Design review of a minibinder against a Staphylococcus chromogenes UPF0758 domain-containing protein

Target sequence: MPRIKDLSPDEMPKERLLQNGAKSLSNTELIAILINTGSKGYSSIDIASRLLSYSQGLQSLKDLSLQELLSFDGIGQSKSTTLLAAFEIAHRINARTTSTQLVPIKNLIKLLKCFIMS

Starting binder sequence: SKKKKREGLERLMYFIVWLAVRGDLEEAAVWAGIFIADANDPDADEFDEDFFRARKRNYARQHGIDPAELSDDALQRLAEELA

Every structure and binding outcome described here comes from prediction, with nothing measured in the laboratory.

1. A39Y replaces a small side chain in the binder's second helix that rests against target F115. The variant ranks worse than the starting design, which remains the incumbent. No reliable placement on the target emerges, so there are no new contacts to inspect. A likely reading is that the helix lies too close to F115 to admit a tyrosine ring.

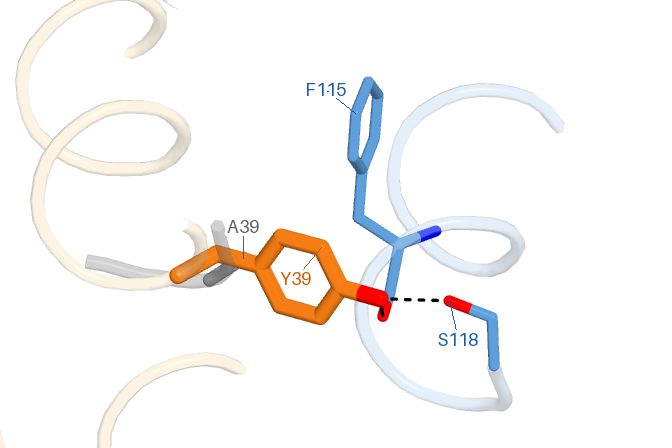
The A39Y site beside target F115 and S118, with the old side chain in gray, the new one in orange and target residues in blue. Dashes in these pictures mark polar contacts in a single prediction; the discussion ignores those that don't recur across predictions.

2. R55L changes an arginine in the binder's third helix that lies against target L18 and hydrogen-bonds to its backbone. The result is a predicted gain, and the variant becomes the incumbent. Leucine keeps the side-chain contact without the hydrogen bond, while binder E27 picks up a contact with target G21. A compact nonpolar neighbor may suit L18 better than a long, flexible, charged one.

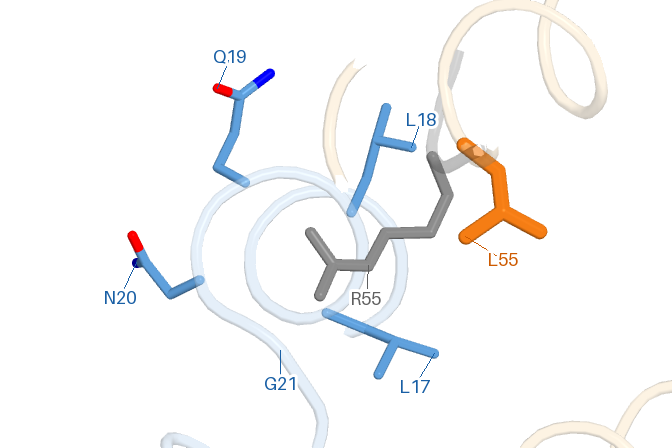
R55L with target residues L17 through G21.

3. A20L enlarges an alanine in the binder's first helix that only grazes target R96, I105 and L108. This variant ranks better and is carried forward. The leucine reaches target I93 and I105, although binder V21 gives up its own contact with I105. The alanine probably leaves a hydrophobic space underfilled, and leucine is long enough to bridge the two isoleucines.

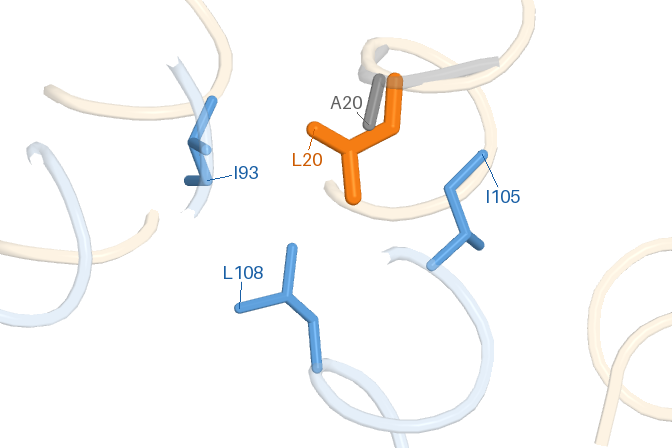
A20L among target I93, I105 and L108.

4. L55R restores the original arginine at a position where the incumbent's leucine now only brushes target L18. A predicted loss follows, so leucine stays. Arginine recovers both its contact with L18 and the backbone hydrogen bond, but binder L20 loses target I105 and binder D38 loses a salt bridge to target K14. Accommodating the arginine may shift the binder at the expense of other contacts. Leucine is preferred here both with and without A20L.

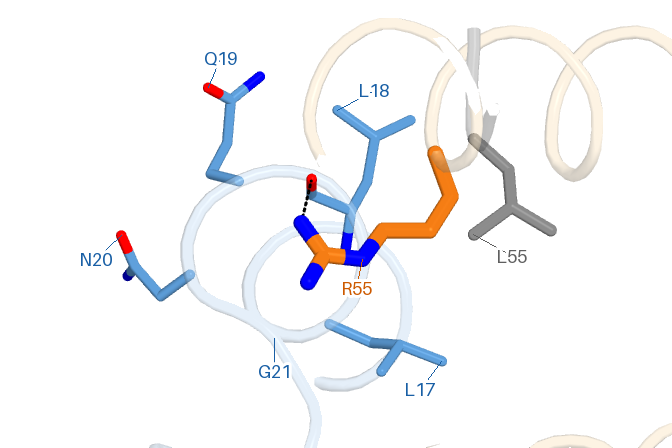
L55R with target residues L17 through G21.

5. M13L alters a first-helix methionine that spans target I109, L112, K113 and I116. The ranking is essentially unchanged, and the incumbent keeps its methionine. Leucine holds L112 and K113 but lets go of I109 and I116. Elsewhere, binder I36 reaches target L112 and binder L82 reaches target L102. These changes may offset one another, and either hydrophobic side chain appears acceptable.

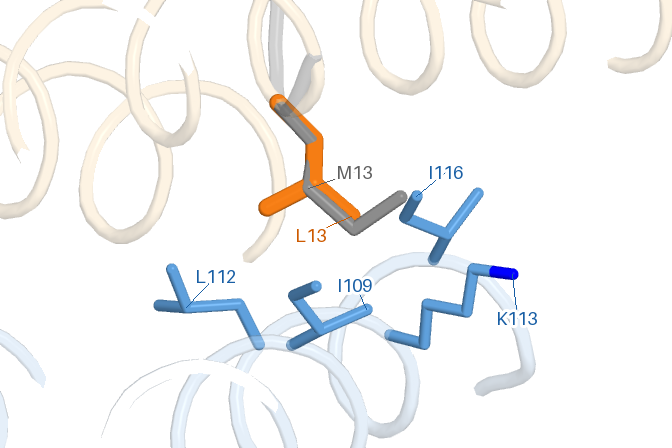
M13L facing target I109, L112, K113 and I116.

6. F35P puts proline in the binder's second helix, in place of a phenylalanine that contacts target L112, F115 and I116. The predicted loss is large, and the substitution is dropped. The model cannot settle on a bound arrangement. Proline removes most of the hydrophobic surface and lacks the backbone NH needed for helical hydrogen bonding, so it probably disturbs the helix as well as the contact.

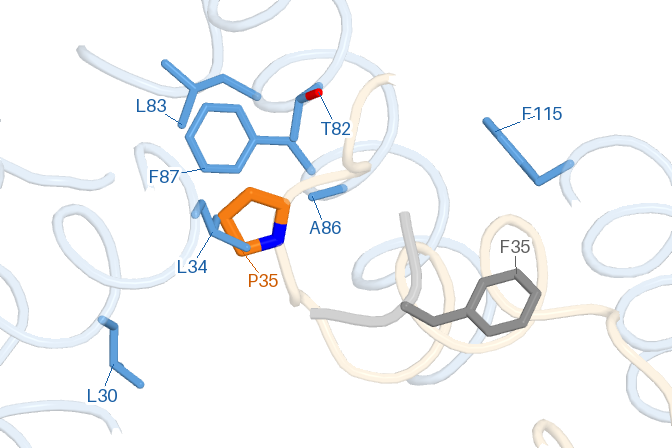
F35P laid onto the earlier design's pose, with target residues including L34, T82, A86 and F115.

7. A32M+A39V enlarges two alanines in the binder's second helix. A32 sits at the edge of contact with target I89 and I93, and A39 meets target F115. Together they rank far worse, and neither is kept. With no dependable complex to examine, the cost cannot be assigned to either substitution. Crowding is plausible, and would agree with A39Y, but valine also favors a helix less than alanine does.

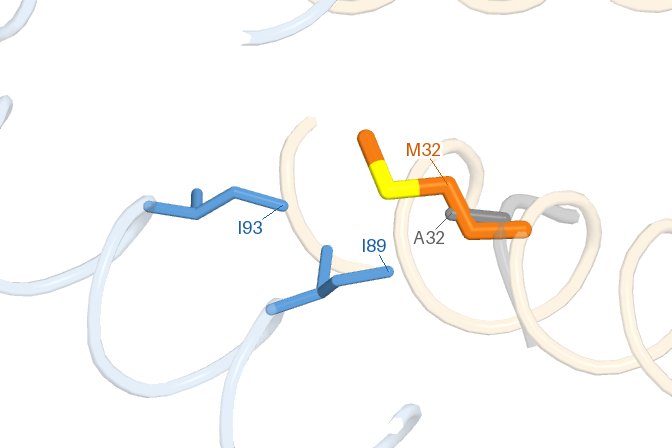
A32M near target I89 and I93.

8. P42Q+A54W changes a binder loop proline that makes glancing contact with target S78 and a third-helix alanine that touches target L18. The pair brings a large predicted loss, leaving the incumbent in place. The binder's position on the target becomes uncertain. Tryptophan may be too bulky beside L18, or the loop may need proline's rigidity, and this variant cannot distinguish the two.

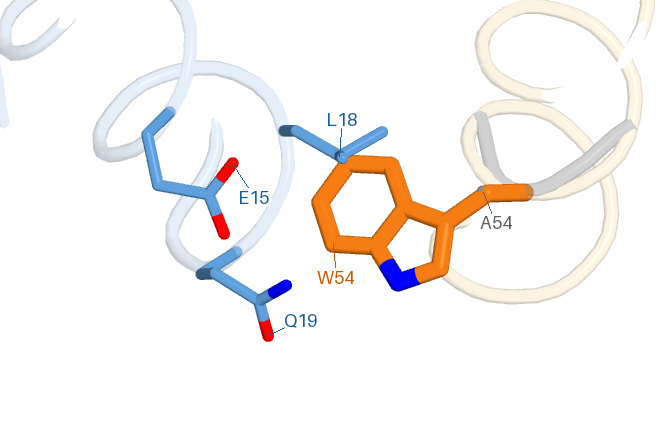
A54W laid onto the earlier design's pose, beside target E15, L18 and Q19.

9. A29V adds two methyl groups to a second-helix alanine that faces target A90. It ranks worse and is set aside. Valine retains A90 and also reaches target I93, so the contacts alone do not explain the loss. An alanine facing another alanine suggests closely approaching helices, where a side chain branched next to the backbone may fit awkwardly.

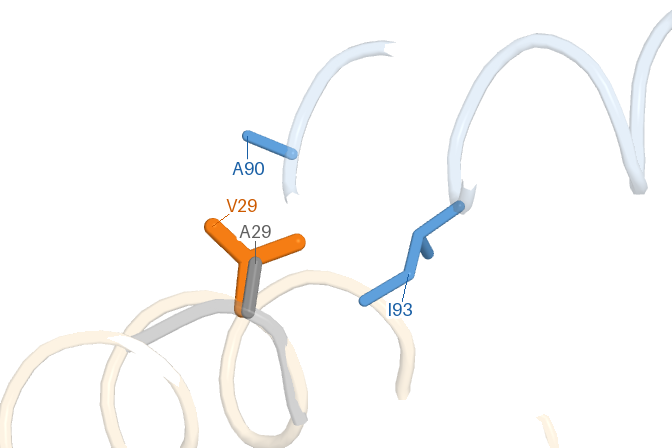
A29V opposite target A90 and I93.

10. A29F places an aromatic ring at the same binder position, again replacing the alanine against target A90. This variant ranks far worse, and A29 is retained. The ring touches target A86 and A90, while binder I36 loses A86 and binder E10 loses target I116. New contacts form from binder I36 to target L112 and from binder N40 to target F115. The ring probably forces the helix to reseat, and the worsening from valine to phenylalanine points to limited room.

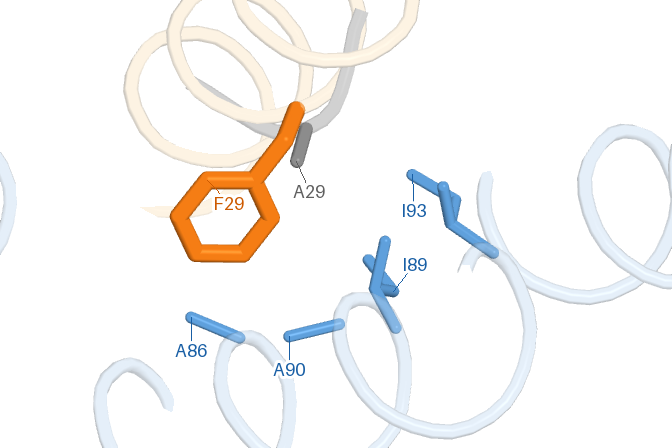
A29F with target A86, I89, A90 and I93.

11. A37Y replaces a second-helix alanine that sits against target L34. The outcome is a large predicted loss, and the incumbent stands. No trustworthy binding mode is found. As at position 29, the alanine probably occupies a close-fitting spot, where tyrosine would need both more space and a partner for its hydroxyl group.

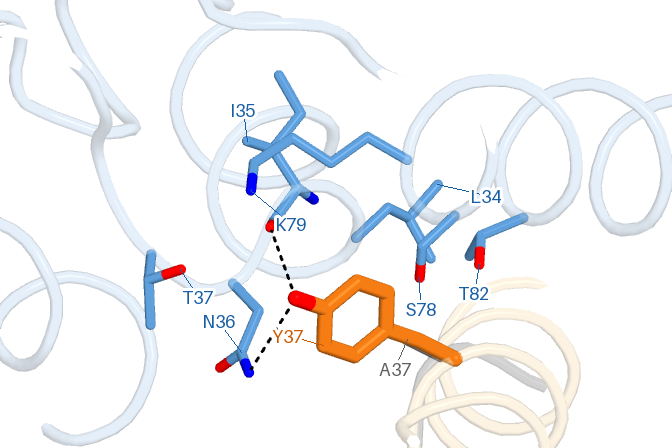
A37Y with target residues including L34, N36, S78 and T82.

12. M13L+F35L changes two binder residues that share a target helix. M13 touches target I109, L112, K113 and I116, while F35 touches L112, F115 and I116. The combination ranks better, and both leucines enter the incumbent. L13 keeps the methionine's partners, whereas L35 retains only I116. Binder A32 and I36 now reach target L112, though I36 loses target A86. Removing the ring may let neighboring residues settle closer to L112. Since M13L alone makes little difference, the gain probably involves F35L, either by itself or in cooperation with L13.

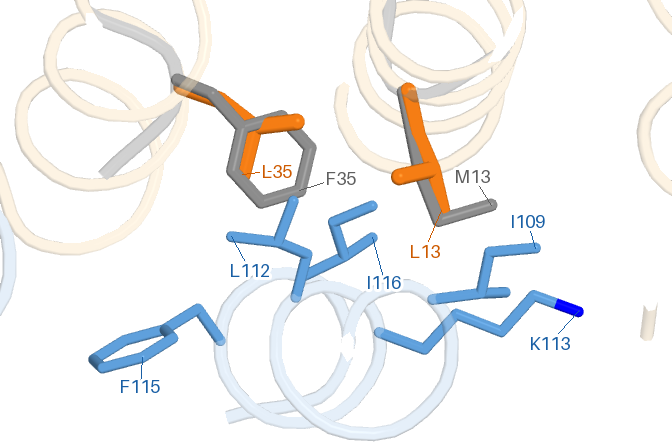
M13L+F35L against target I109, L112, K113, F115 and I116.

13. D41T changes an aspartate in the loop after the binder's second helix, where it hydrogen-bonds to target N36. This yields a predicted gain and a new incumbent. Threonine keeps a hydrogen bond to N36, and binder I16 gains target L112, while binder N40 loses hydrogen bonds to target T81 and the backbone of S78. The contacts give no clear explanation. One possibility is that a neutral hydroxyl satisfies N36 without the cost of partly burying a charge.

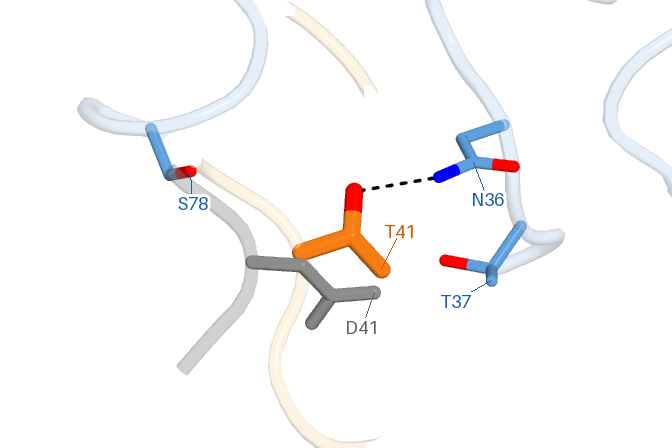
D41T near target N36, T37 and S78.

14. L20I swaps the first-helix leucine touching target I93 and I105 for its isomer. The two designs rank about level, so the incumbent keeps L20. Isoleucine preserves both contacts and adds target R96, while binder I16 loses target L112. This site seems to accept a branched hydrophobic residue of this size in either shape.

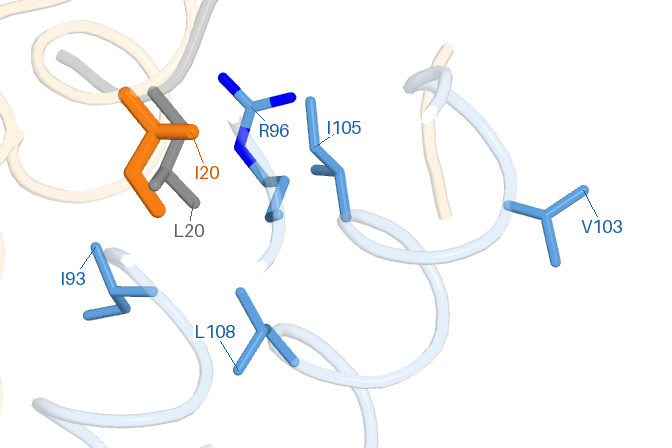
L20I with target residues including I93, R96 and I105.

15. L20M+L35F replaces the binder leucine that meets target I93 and I105, and returns phenylalanine to position 35, where leucine meets target I116. The variant ranks worse and is not adopted. M20 keeps I93 but trades I105 for L108. F35 touches L112 and I116, and binder I36 regains target A86. However, binder L13 loses target I109, and binder R6 loses both its contact with target M117 and its hydrogen bond to that backbone. The ring may displace the first helix, which would fit variant 12, but methionine could equally contribute.

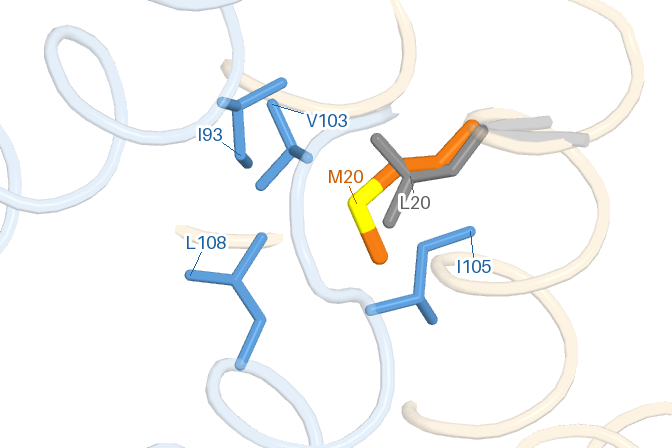
L20M among target I93, V103, I105 and L108.

16. E27R reverses the charge of a second-helix glutamate that contacts target A22 and hydrogen-bonds to its backbone. A large predicted loss results, and E27 stays. Arginine finds no lasting partner on the target, and binder V30 loses target L30. Glutamate can accept a hydrogen bond from a backbone NH, which arginine's side chain cannot, and the new positive charge may also be repelled by target K23. The glutamate probably anchors this end of the helix.

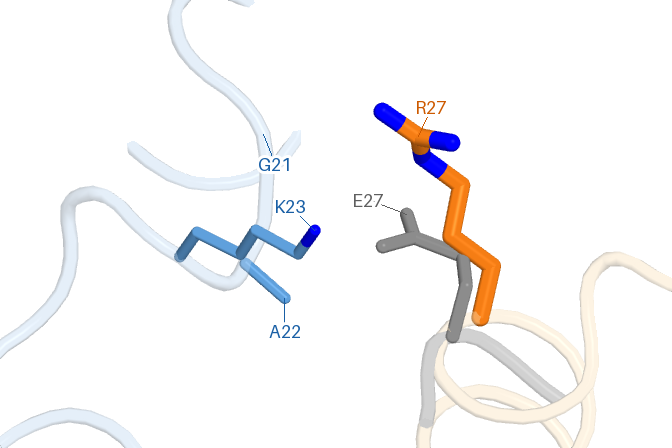
E27R beside target G21, A22 and K23.

17. V30Y changes a second-helix valine nestled against target A22 and L30. The variant ranks far worse, so valine is kept. The prediction offers no credible docked structure. The space beside A22 and L30 is probably sized for a compact nonpolar group and cannot take a long ring with a polar tip.

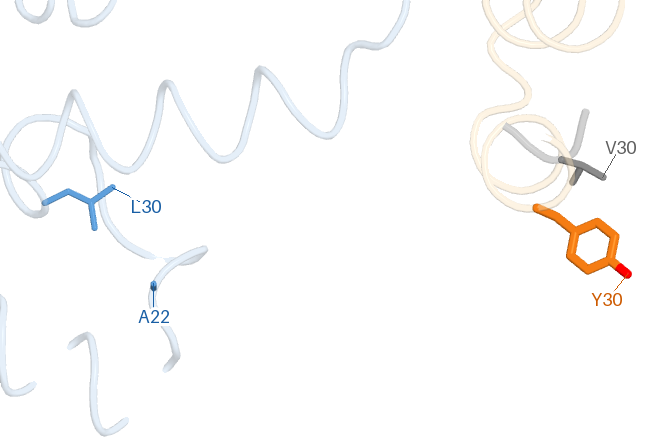
V30Y next to target A22 and L30.

18. R6K+Q62E alters binder residues in the first and third helices. R6 lies against target I116 and M117 and hydrogen-bonds to the M117 backbone, while Q62 contacts target N20. The pair gives a predicted loss, and the incumbent is unchanged. Lysine keeps the side-chain contacts but not the hydrogen bond, and glutamate makes no consistent target contact. Binder I16 also loses target L112. Binder D38 gains a salt bridge to target K14, which F51 now touches too, but this is apparently not enough. Either substitution, or both, could be responsible.

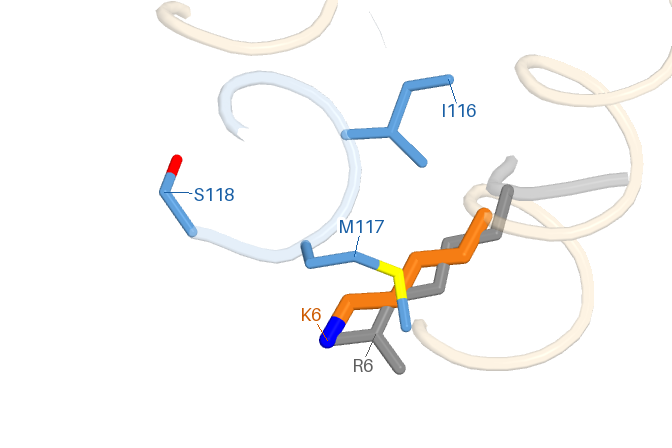
R6K near target I116, M117 and S118.

The best design is variant 13, which carries M13L+A20L+F35L+D41T+R55L. It ranks far better than the start, and its interface is predicted with confidence.

Final binder sequence: SKKKKREGLERLLYFIVWLLVRGDLEEAAVWAGILIADANTPDADEFDEDFFRALKRNYARQHGIDPAELSDDALQRLAEELA

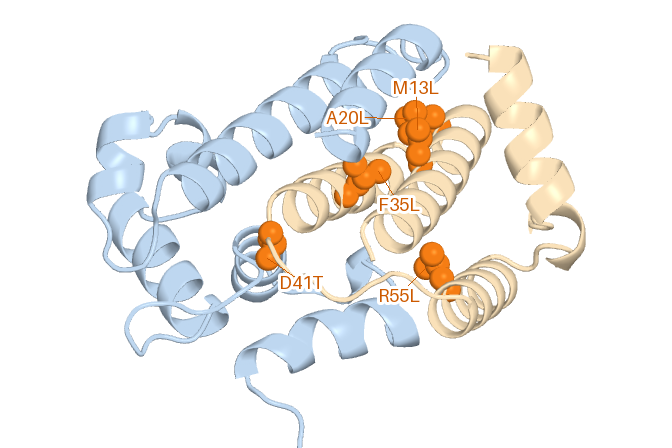
The final complex, with the target in pale blue, the binder in pale orange and the side chains that differ from the start as orange spheres.

For this target, the predictions favor a largely hydrophobic interface built from small and medium side chains. The binder's first helix follows the target stretch from I105 to I116 using L9, L13, I16 and V17, with methionine also acceptable at position 13. Position 20 does well with leucine or isoleucine, which bridge target I93 and I105. In the second helix, I36 sits centrally among target T82, A85, I89, L112 and F115, while W31 and I34 cover target L17, although none of these binder positions is varied. Leucine is the favored choice at position 35, on evidence from paired substitutions only. In the third helix, binder F51, A54 and L55 surround target L18, and leucine outranks arginine at position 55.

The predictions also favor a few well-placed polar groups: binder E27 at the backbone of target A22, and threonine over aspartate at position 41 beside target N36. Binder R6, N40 and N58 add hydrogen bonds to the M117 backbone, T82 and the L18 backbone respectively, though their individual worth is not established.

What the predictions disfavor most consistently is bulk on the close-fitting face of the second helix. Binder positions 29, 37 and 39 fare best as alanine and position 30 as valine, with an aromatic ring ranking lower at each. Enlarging A32 or A54 is also suspect, though neither is tested alone. Proline at position 35 and arginine at position 27 both bring large predicted losses. Added size pays off at position 20, where the original side chain falls short of a hydrophobic patch, but not where a small residue already meets the target.